The binder, a nanobody, covers a patch of loops and neighbouring strands on an IPT/TIG domain-containing protein from Deinococcus. This surface combines a leucine and several alanines with serine and threonine hydroxyls and exposed backbone groups.

The target sequence: MLLALGCALGLASCAPTITPTAPPAPVIDSGGADLRLDMQSGAQVISFKAGAQAALATTLTLTGNGLAVNDKSCTAQGQQIVCTLPTISATKTYVLPSRGVSKVTASYSRADGKTYTLTAP

The starting nanobody: QVQLVESGGGLVQPGGSLRLSCAASRSLSEFLFLGWYRQAPGKERESVASHFDNGDTEYADSVKGRFTISRDNAKNTVYLQMNSLKPEDTAVYYCTTLRRGSTPFSWGQGTQVTVSS

Co-folded model of the target and the binder:
Amino acid sequence: MLLALGCALGLASCAPTITPTAPPAPVIDSGGADLRLDMQSGAQVISFKAGAQAALATTLTLTGNGLAVNDKSCTAQGQQIVCTLPTISATKTYVLPSRGVSKVTASYSRADGKTYTLTAP
Amino acid sequence: QVQLVESGGGLVQPGGSLRLSCAASRSLSEFLFLGWYRQAPGKERESVASHFDNGDTEYADSVKGRFTISRDNAKNTVYLQMNSLKPEDTAVYYCTTLRRGSTPFSWGQGTQVTVSS
């Protein structure tokens, strides 16, 4: 029995099912991931820490005025900058020097199959 | 889109070993993540072992030192070597992947592992 798309959505004993991708609201990331927008050595820095588990498929969306980043993971998209980060190992931090950012949102997945969101400041 | 087929499950006595295999329908280089999950009756599904595209691995604390995830790129296959098996390891084991540029994880149908006298 091929259960992928043919699982008829509810065919009894299908295991495993794809966990619904919509997270509960509000979404709290208990794994200790952390997103910060700080000043370091007189420069604005975004830092994203993965927490206890690796962060997969991470995107950062930067909003602000006079936005600039010097990072190849980032591209301008309209009035925002969107950065697609490599896989970030557990406990590791990705550091993104920036300018003009007033808000950053991280969207990422974990090995649990769920998607998480953090916003800074 | 991605098909995953697990094999190698079965009945084994405590202290025994099993090797699970997961054959993927695509090159393993296409995945950000390859992993093994398990679900015991009445319990939530839990991550057991993970292999990331950057080469890192992660293991649940309950299996560290006993289980090893590995891959064979030529065969598009991921393995879980399970040694020193305990009754607590009894579960359905699932292979899962996250393909680069894809949102939903892909899952296999699972293979039963039973550790019992």

Residues are numbered sequentially along each chain, not by an antibody scheme. Every structure and outcome here is a computer prediction, based on how a model rates the interface, and none is measured. Each mutant is built from the best design so far, called the reference, and compared with it.

What happens when the binder's CDR1 is changed, phenylalanine 33 to histidine? The modelled interface improves greatly, and this mutant becomes the reference. Both rings rest against the target's Leu56 and Ala111, so the contacts do not explain the gain. The smaller ring may simply fit more comfortably between them.

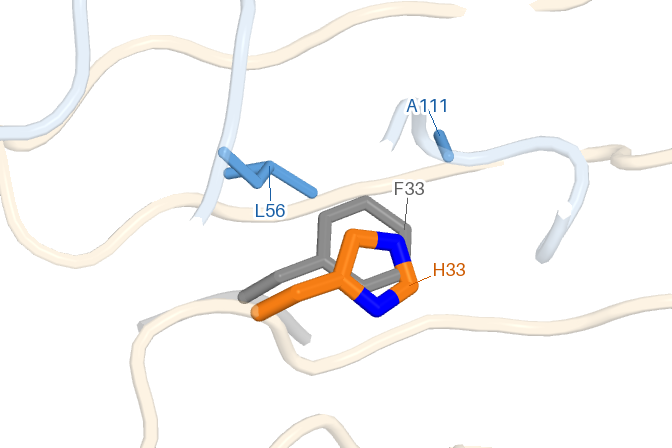
Phenylalanine 33 to histidine beside the target's Leu56 and Ala111, with the old side chain gray, the new one orange and target residues blue. Each close-up shows one of several predicted models, with close polar atoms joined by dashes; the discussion ignores those that don't recur across predictions.

What about its neighbour, leucine 32 to tyrosine? This mutant is far less likely to bind, by the model, and the reference stands. Leu32 lies against the target's Ala57, whereas with Tyr32 the model cannot place the binder reliably. A long, rigid ring may not fit where leucine does.

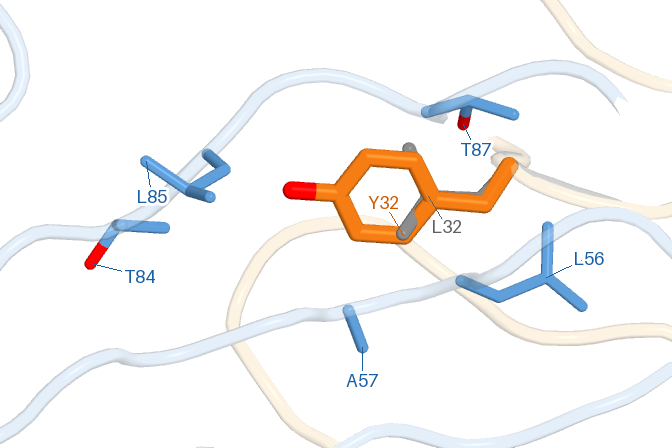
Leucine 32 to tyrosine, laid onto the reference pose near the target's Leu56, Ala57 and Thr87.

How does the binder fare with histidine 33 to leucine plus phenylalanine 52 to leucine, in CDR2? It is expected to be a stronger binder, and both mutations carry forward. Leu33 keeps the contacts with the target's Leu56 and Ala111, nonpolar partners that suit an aliphatic chain. Phe52 presses on the target's Ala54, Leu56 and Ala111, while Leu52 only grazes Ala54, Leu56 and Thr87. Less bulk may let the surfaces settle together, though neither mutation can be credited alone.

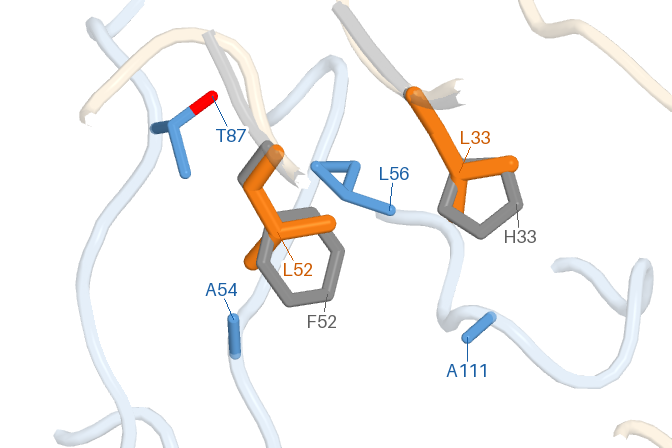
Histidine 33 to leucine and phenylalanine 52 to leucine, with the target's Ala54, Leu56, Thr87 and Ala111.

What follows from leucine 52 to aspartate together with aspartate 53 to arginine? The modelled interaction gets much weaker, and both are dropped. In the reference, Leu52 skims a mostly nonpolar patch and Asp53 hydrogen-bonds to the target's Thr87. The mutant has no dependable docked position. A charge beside that patch could be costly, and arginine cannot accept a hydrogen bond as aspartate does.

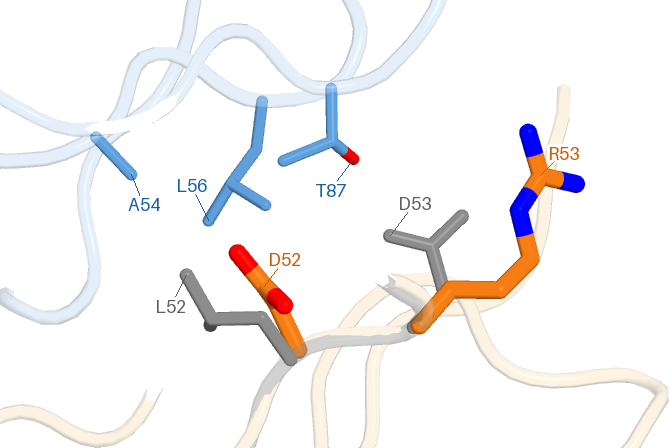
Leucine 52 to aspartate and aspartate 53 to arginine, laid onto the reference pose by the target's Ala54, Leu56 and Thr87.

Does arginine 99 to proline, in CDR3, make a difference? The modelled interface is about as good as before, so the reference keeps Arg99. Neither residue touches the target consistently, which may be why losing a charge and restricting the backbone matters so little.

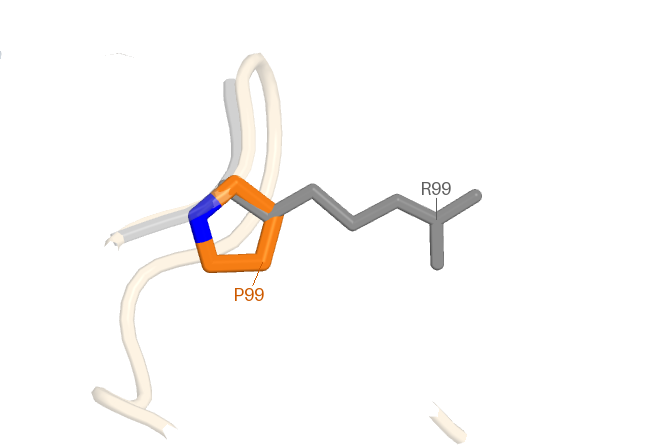
Arginine 99 to proline, with the old binder laid onto the new pose and no target residue close enough to draw.

What is the effect of asparagine 54 to aspartate and glutamate 58 to aspartate? The mutant is expected to be a far weaker binder and is set aside. The binder's Asn54 touches the target's Thr87 and hydrogen-bonds to Ser89, while Glu58 lies against the target's Gln53 and bonds to the backbone of Ala54. No reliable complex emerges after the change. Asp54 adds a charge to an already acidic loop and Asp58 is one carbon shorter than glutamate, so either could upset these bonds.

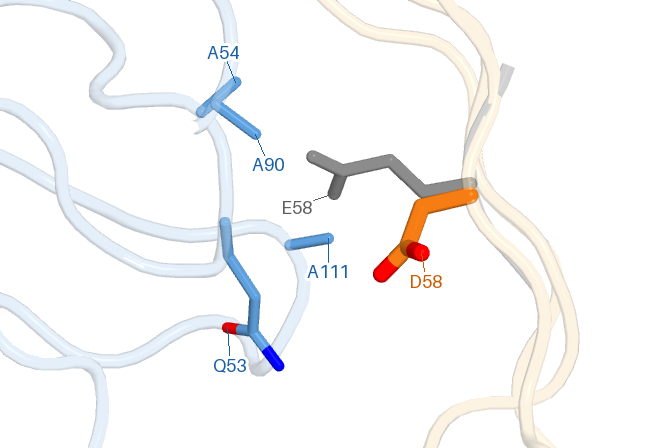
Glutamate 58 to aspartate, laid onto the reference pose near the target's Gln53, Ala54, Ala90 and Ala111.

Suppose the mutations are aspartate 56 to tyrosine and phenylalanine 105 to arginine: what then? Binding becomes much less likely, by the model, and neither is kept. The binder's Asp56 hydrogen-bonds to the target's Ser89, and Phe105 covers the target's Gly113, where the absence of a side chain lets a flat ring approach the backbone. The mutant's placement is uncertain, plausibly because it replaces both a compact acceptor and that ring.

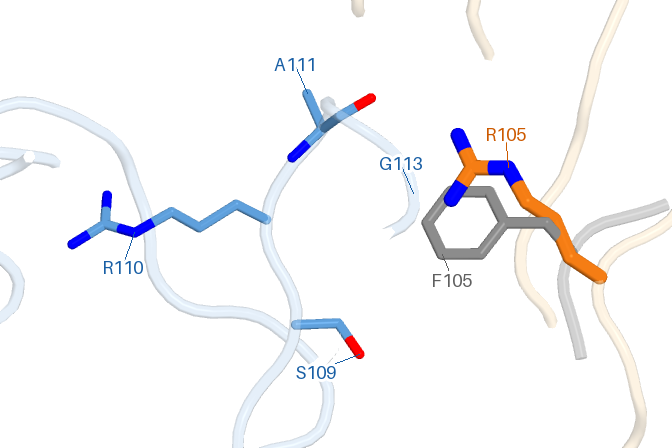
Phenylalanine 105 to arginine, laid onto the reference pose near the target's Ser109, Arg110, Ala111 and Gly113.

How does glutamate 58 to histidine combine with phenylalanine 105 to threonine? The modelled interface deteriorates sharply, leaving the reference in place. The model finds no convincing arrangement of the two proteins. Histidine may not reproduce glutamate's bond to the backbone of the target's Ala54, and threonine offers much less surface to Gly113. Their separate effects are unknown.

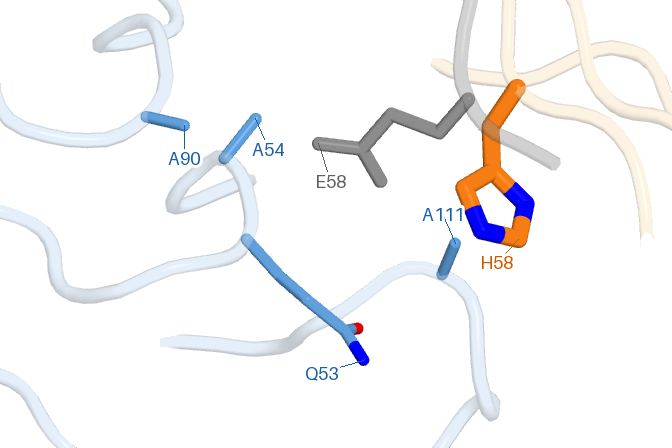
Glutamate 58 to histidine, with the target's Gln53, Ala54, Ala90 and Ala111.

What do leucine 98 to alanine and phenylalanine 105 to leucine do to the design? They make the modelled interaction far weaker and are discarded. Leu98 sits against the target's Leu56, which Ala98 hardly reaches, while Leu105 touches the target's Asp112 as well as Gly113. The binder shifts: Leu52 settles onto the target's Ala54 and Ser89, and Glu58 leaves Gln53 and gains a bond to the backbone of Ala90. These new contacts apparently cannot make up for the smaller nonpolar side chains.

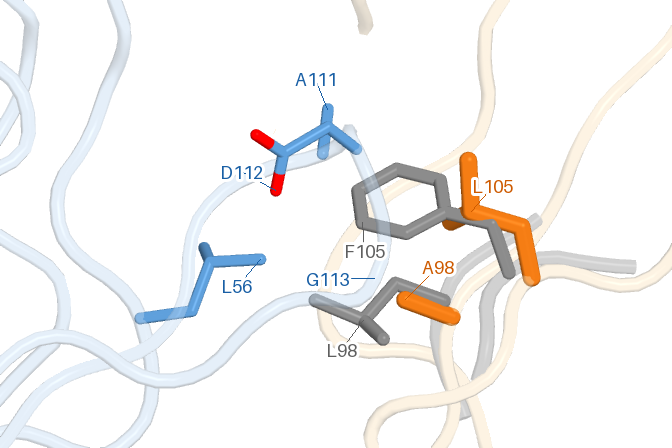
Leucine 98 to alanine and phenylalanine 105 to leucine by the target's Leu56, Ala111, Asp112 and Gly113, with the old binder laid onto the new pose.

And asparagine 54 to serine with aspartate 56 to serine? A much weaker binder is expected, so the reference is unchanged. Both original residues hydrogen-bond to the target's Ser89, and with the replacements the model cannot dock the binder with confidence. Serines can form hydrogen bonds too, but may be too short to make these ones.

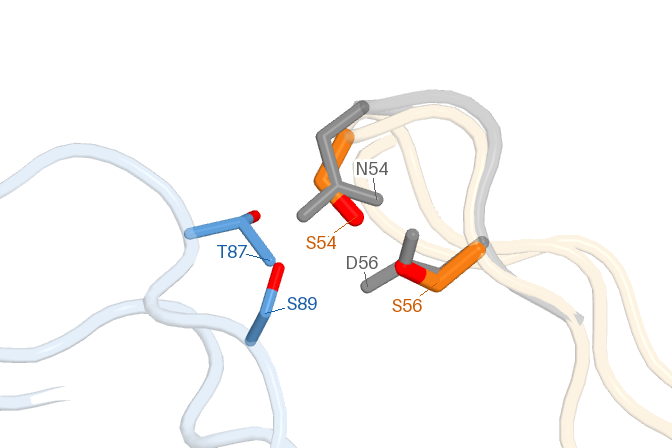
Asparagine 54 to serine and aspartate 56 to serine, laid onto the reference pose by the target's Thr87 and Ser89.

Where do leucine 52 to isoleucine and aspartate 56 to valine lead? The modelled interface deteriorates greatly, and neither carries forward. Ile52 brushes the same target residues as Leu52, plus Ala111, but Val56 cannot bond to Ser89 and makes no lasting contact. The binder moves, bringing Phe105 onto the target's Ser109 while Glu58 loses both Gln53 and the Ala54 backbone. The loss of two polar anchors is a likely cause.

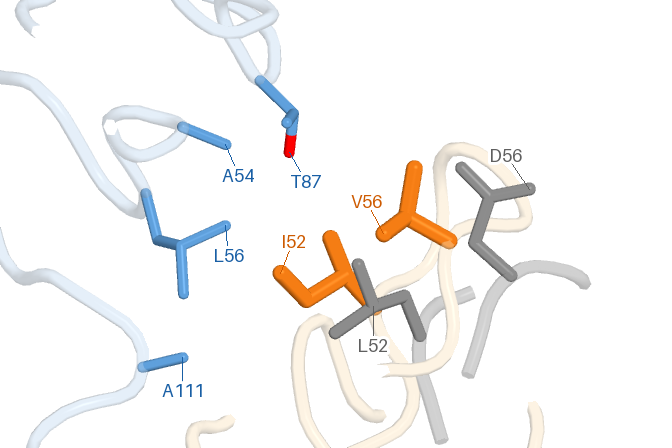
Leucine 52 to isoleucine and aspartate 56 to valine near the target's Ala54, Leu56, Thr87 and Ala111, with the old binder laid onto the new pose.

What comes of aspartate 56 to asparagine alongside phenylalanine 105 to arginine? By the model, this mutant is far less likely to bind, and it is not retained. Its position on the target is unresolved. Asparagine keeps aspartate's shape without the charge, which might weaken the bond to the target's Ser89. However, Arg105 again replaces the ring over Gly113 and could account for the result by itself.

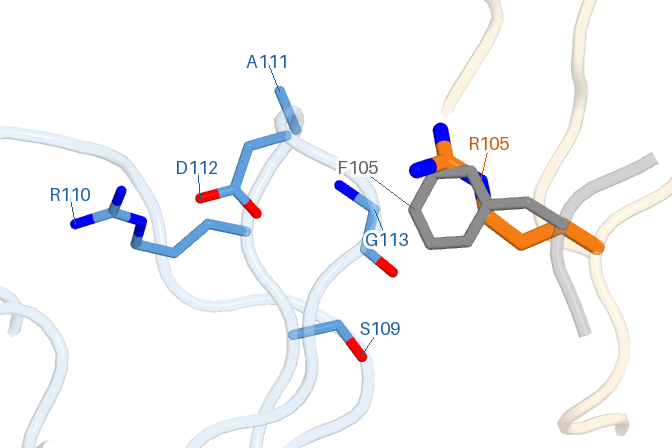
Phenylalanine 105 to arginine, with the target's Ser109, Arg110, Ala111, Asp112 and Gly113.

How does the model respond to leucine 33 to valine and serine 50 to asparagine? The modelled interaction weakens substantially, so the reference holds. The shorter Val33 still meets the target's Leu56 but no longer Ala111, which Asn50, like Ser50, only skims. As the binder shifts, Leu52 gains the target's Ala54, and the framework residue Tyr37 loses its hydrogen bond to the Ala111 backbone. A looser hold on Ala111 may explain the decline.

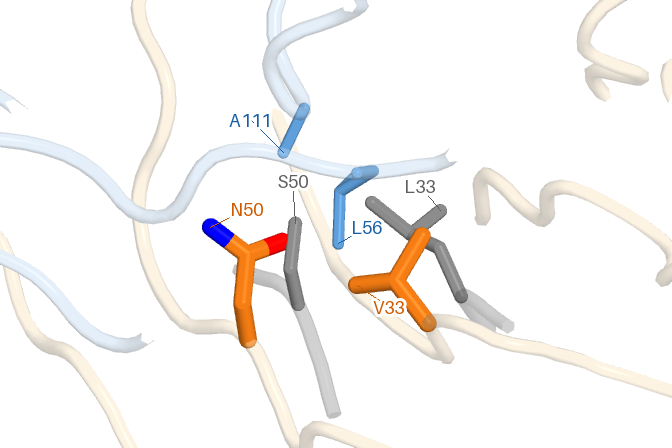
Leucine 33 to valine and serine 50 to asparagine, with the target's Leu56 and Ala111.

What if arginine 99 to proline is paired with proline 104 to valine? The modelled interaction gets stronger, and this mutant becomes the reference. Neither position holds a steady contact with the target before or after, so contacts offer no explanation. Since Pro99 alone changes little, the gain points to Val104, by itself or with Pro99, perhaps through the shape of CDR3.

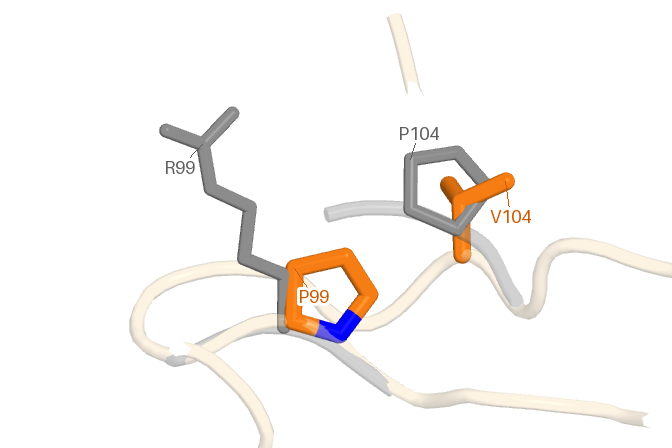
Arginine 99 to proline and proline 104 to valine, with no target residue near enough to draw.

How do leucine 33 to valine and aspartate 53 to asparagine compare with this reference? The mutant is expected to be a far weaker binder, and both mutations are dropped. Asn53 preserves the hydrogen bond to the target's Thr87, but Val33 again falls short of Ala111. Leu52 also loses the target's Leu56, and Asn54 loses Thr87. Valine's shorter reach is a suspect in both mutants that carry it, though it is never tested alone.

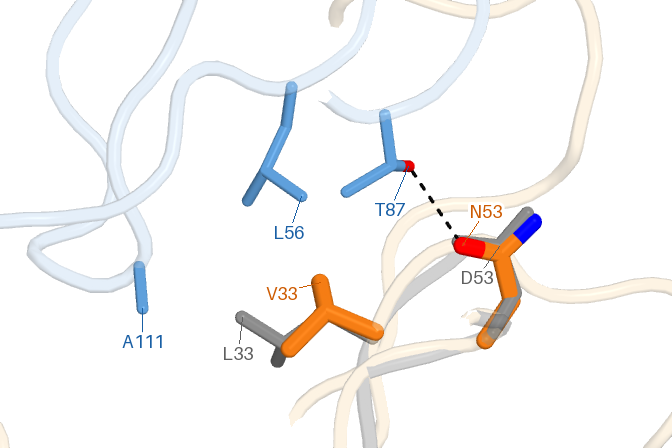
Leucine 33 to valine and aspartate 53 to asparagine, with the target's Leu56, Thr87 and Ala111.

What results from leucine 98 to phenylalanine with phenylalanine 105 to leucine? The modelled interface deteriorates markedly, and the reference stays. Phe98 adds the target's Ser109 to its Leu56 contact, and Leu105 touches Ala111 and Asp112 besides Gly113. But the binder shifts: Leu32 moves onto the target's Leu56, and Leu52 leaves it for Ala54 and Thr87. Tyr37 loses its contact with Asp112 and its bond to the Gly113 backbone. The added contacts seem to come at the expense of the framework's fit.

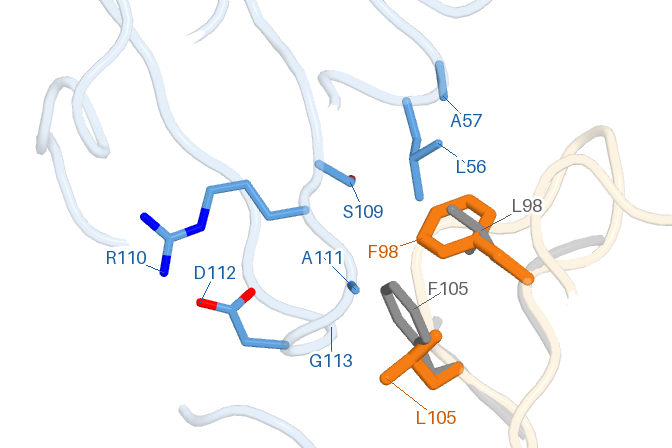
Leucine 98 to phenylalanine and phenylalanine 105 to leucine near the target's Leu56, Ser109 and Ala111 to Gly113, with the old binder laid onto the new pose.

What does aspartate 53 to leucine do on its own? The binder is much less likely to bind, by the model, and the mutation is not kept. Leucine is similar in size but cannot hydrogen-bond to the target's Thr87, and no trustworthy complex is predicted. As a single mutation, it suggests that this position needs a polar side chain.

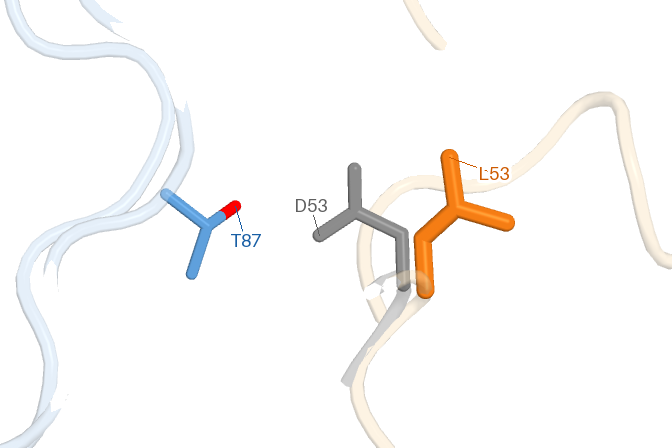
Aspartate 53 to leucine, laid onto the reference pose beside the target's Thr87.

The best design overall carries Leu33, Leu52, Pro99 and Val104. It is expected to be a far stronger binder than the starting nanobody, although the model is only moderately confident of its interface.

Its sequence: QVQLVESGGGLVQPGGSLRLSCAASRSLSEFLLLGWYRQAPGKERESVASHLDNGDTEYADSVKGRFTISRDNAKNTVYLQMNSLKPEDTAVYYCTTLPRGSTVFSWGQGTQVTVSS

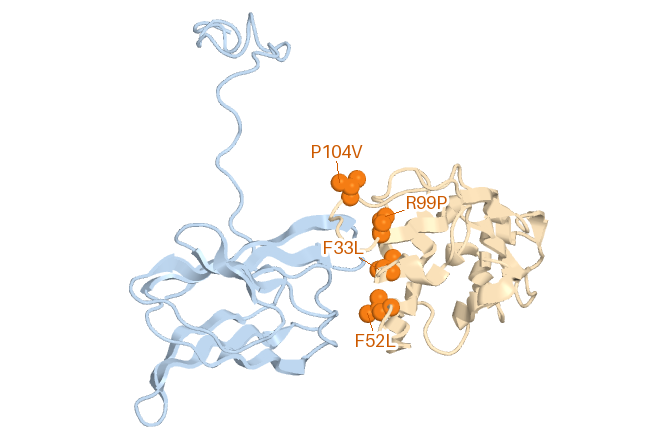
The final complex, with the target pale blue, the binder pale orange and side chains that differ from the start as orange spheres.

Against this target, the predictions favor medium-sized nonpolar side chains around its Leu56. The binder's Leu33, Leu52 and Leu98 all meet that residue, with Leu33 also reaching Ala111 and Leu32 resting on Ala57. Next to them, the predictions favor a polar CDR2: Asp53 bonds to the target's Thr87, Asn54 and Asp56 to Ser89, and the longer Glu58 to the Ala54 backbone. Two binder aromatics hold the target's stretch from Ala111 to Gly113, Tyr37 through backbone hydrogen bonds and Phe105 by covering the glycine. Tyr37 is never varied, so its importance is inferred from contacts. Pro99 with Val104 is favored without any steady contact.

The predictions argue against tyrosine at binder position 32 and leucine at 53. With less certainty, because the mutations come in pairs, they also disfavor valine at 33, a charge at 52, shortening or replacing the CDR2 hydrogen-bonding residues, resizing Leu98 and removing the ring at 105. New contacts gained by shifting the binder do not make up for disturbing these anchors in the model.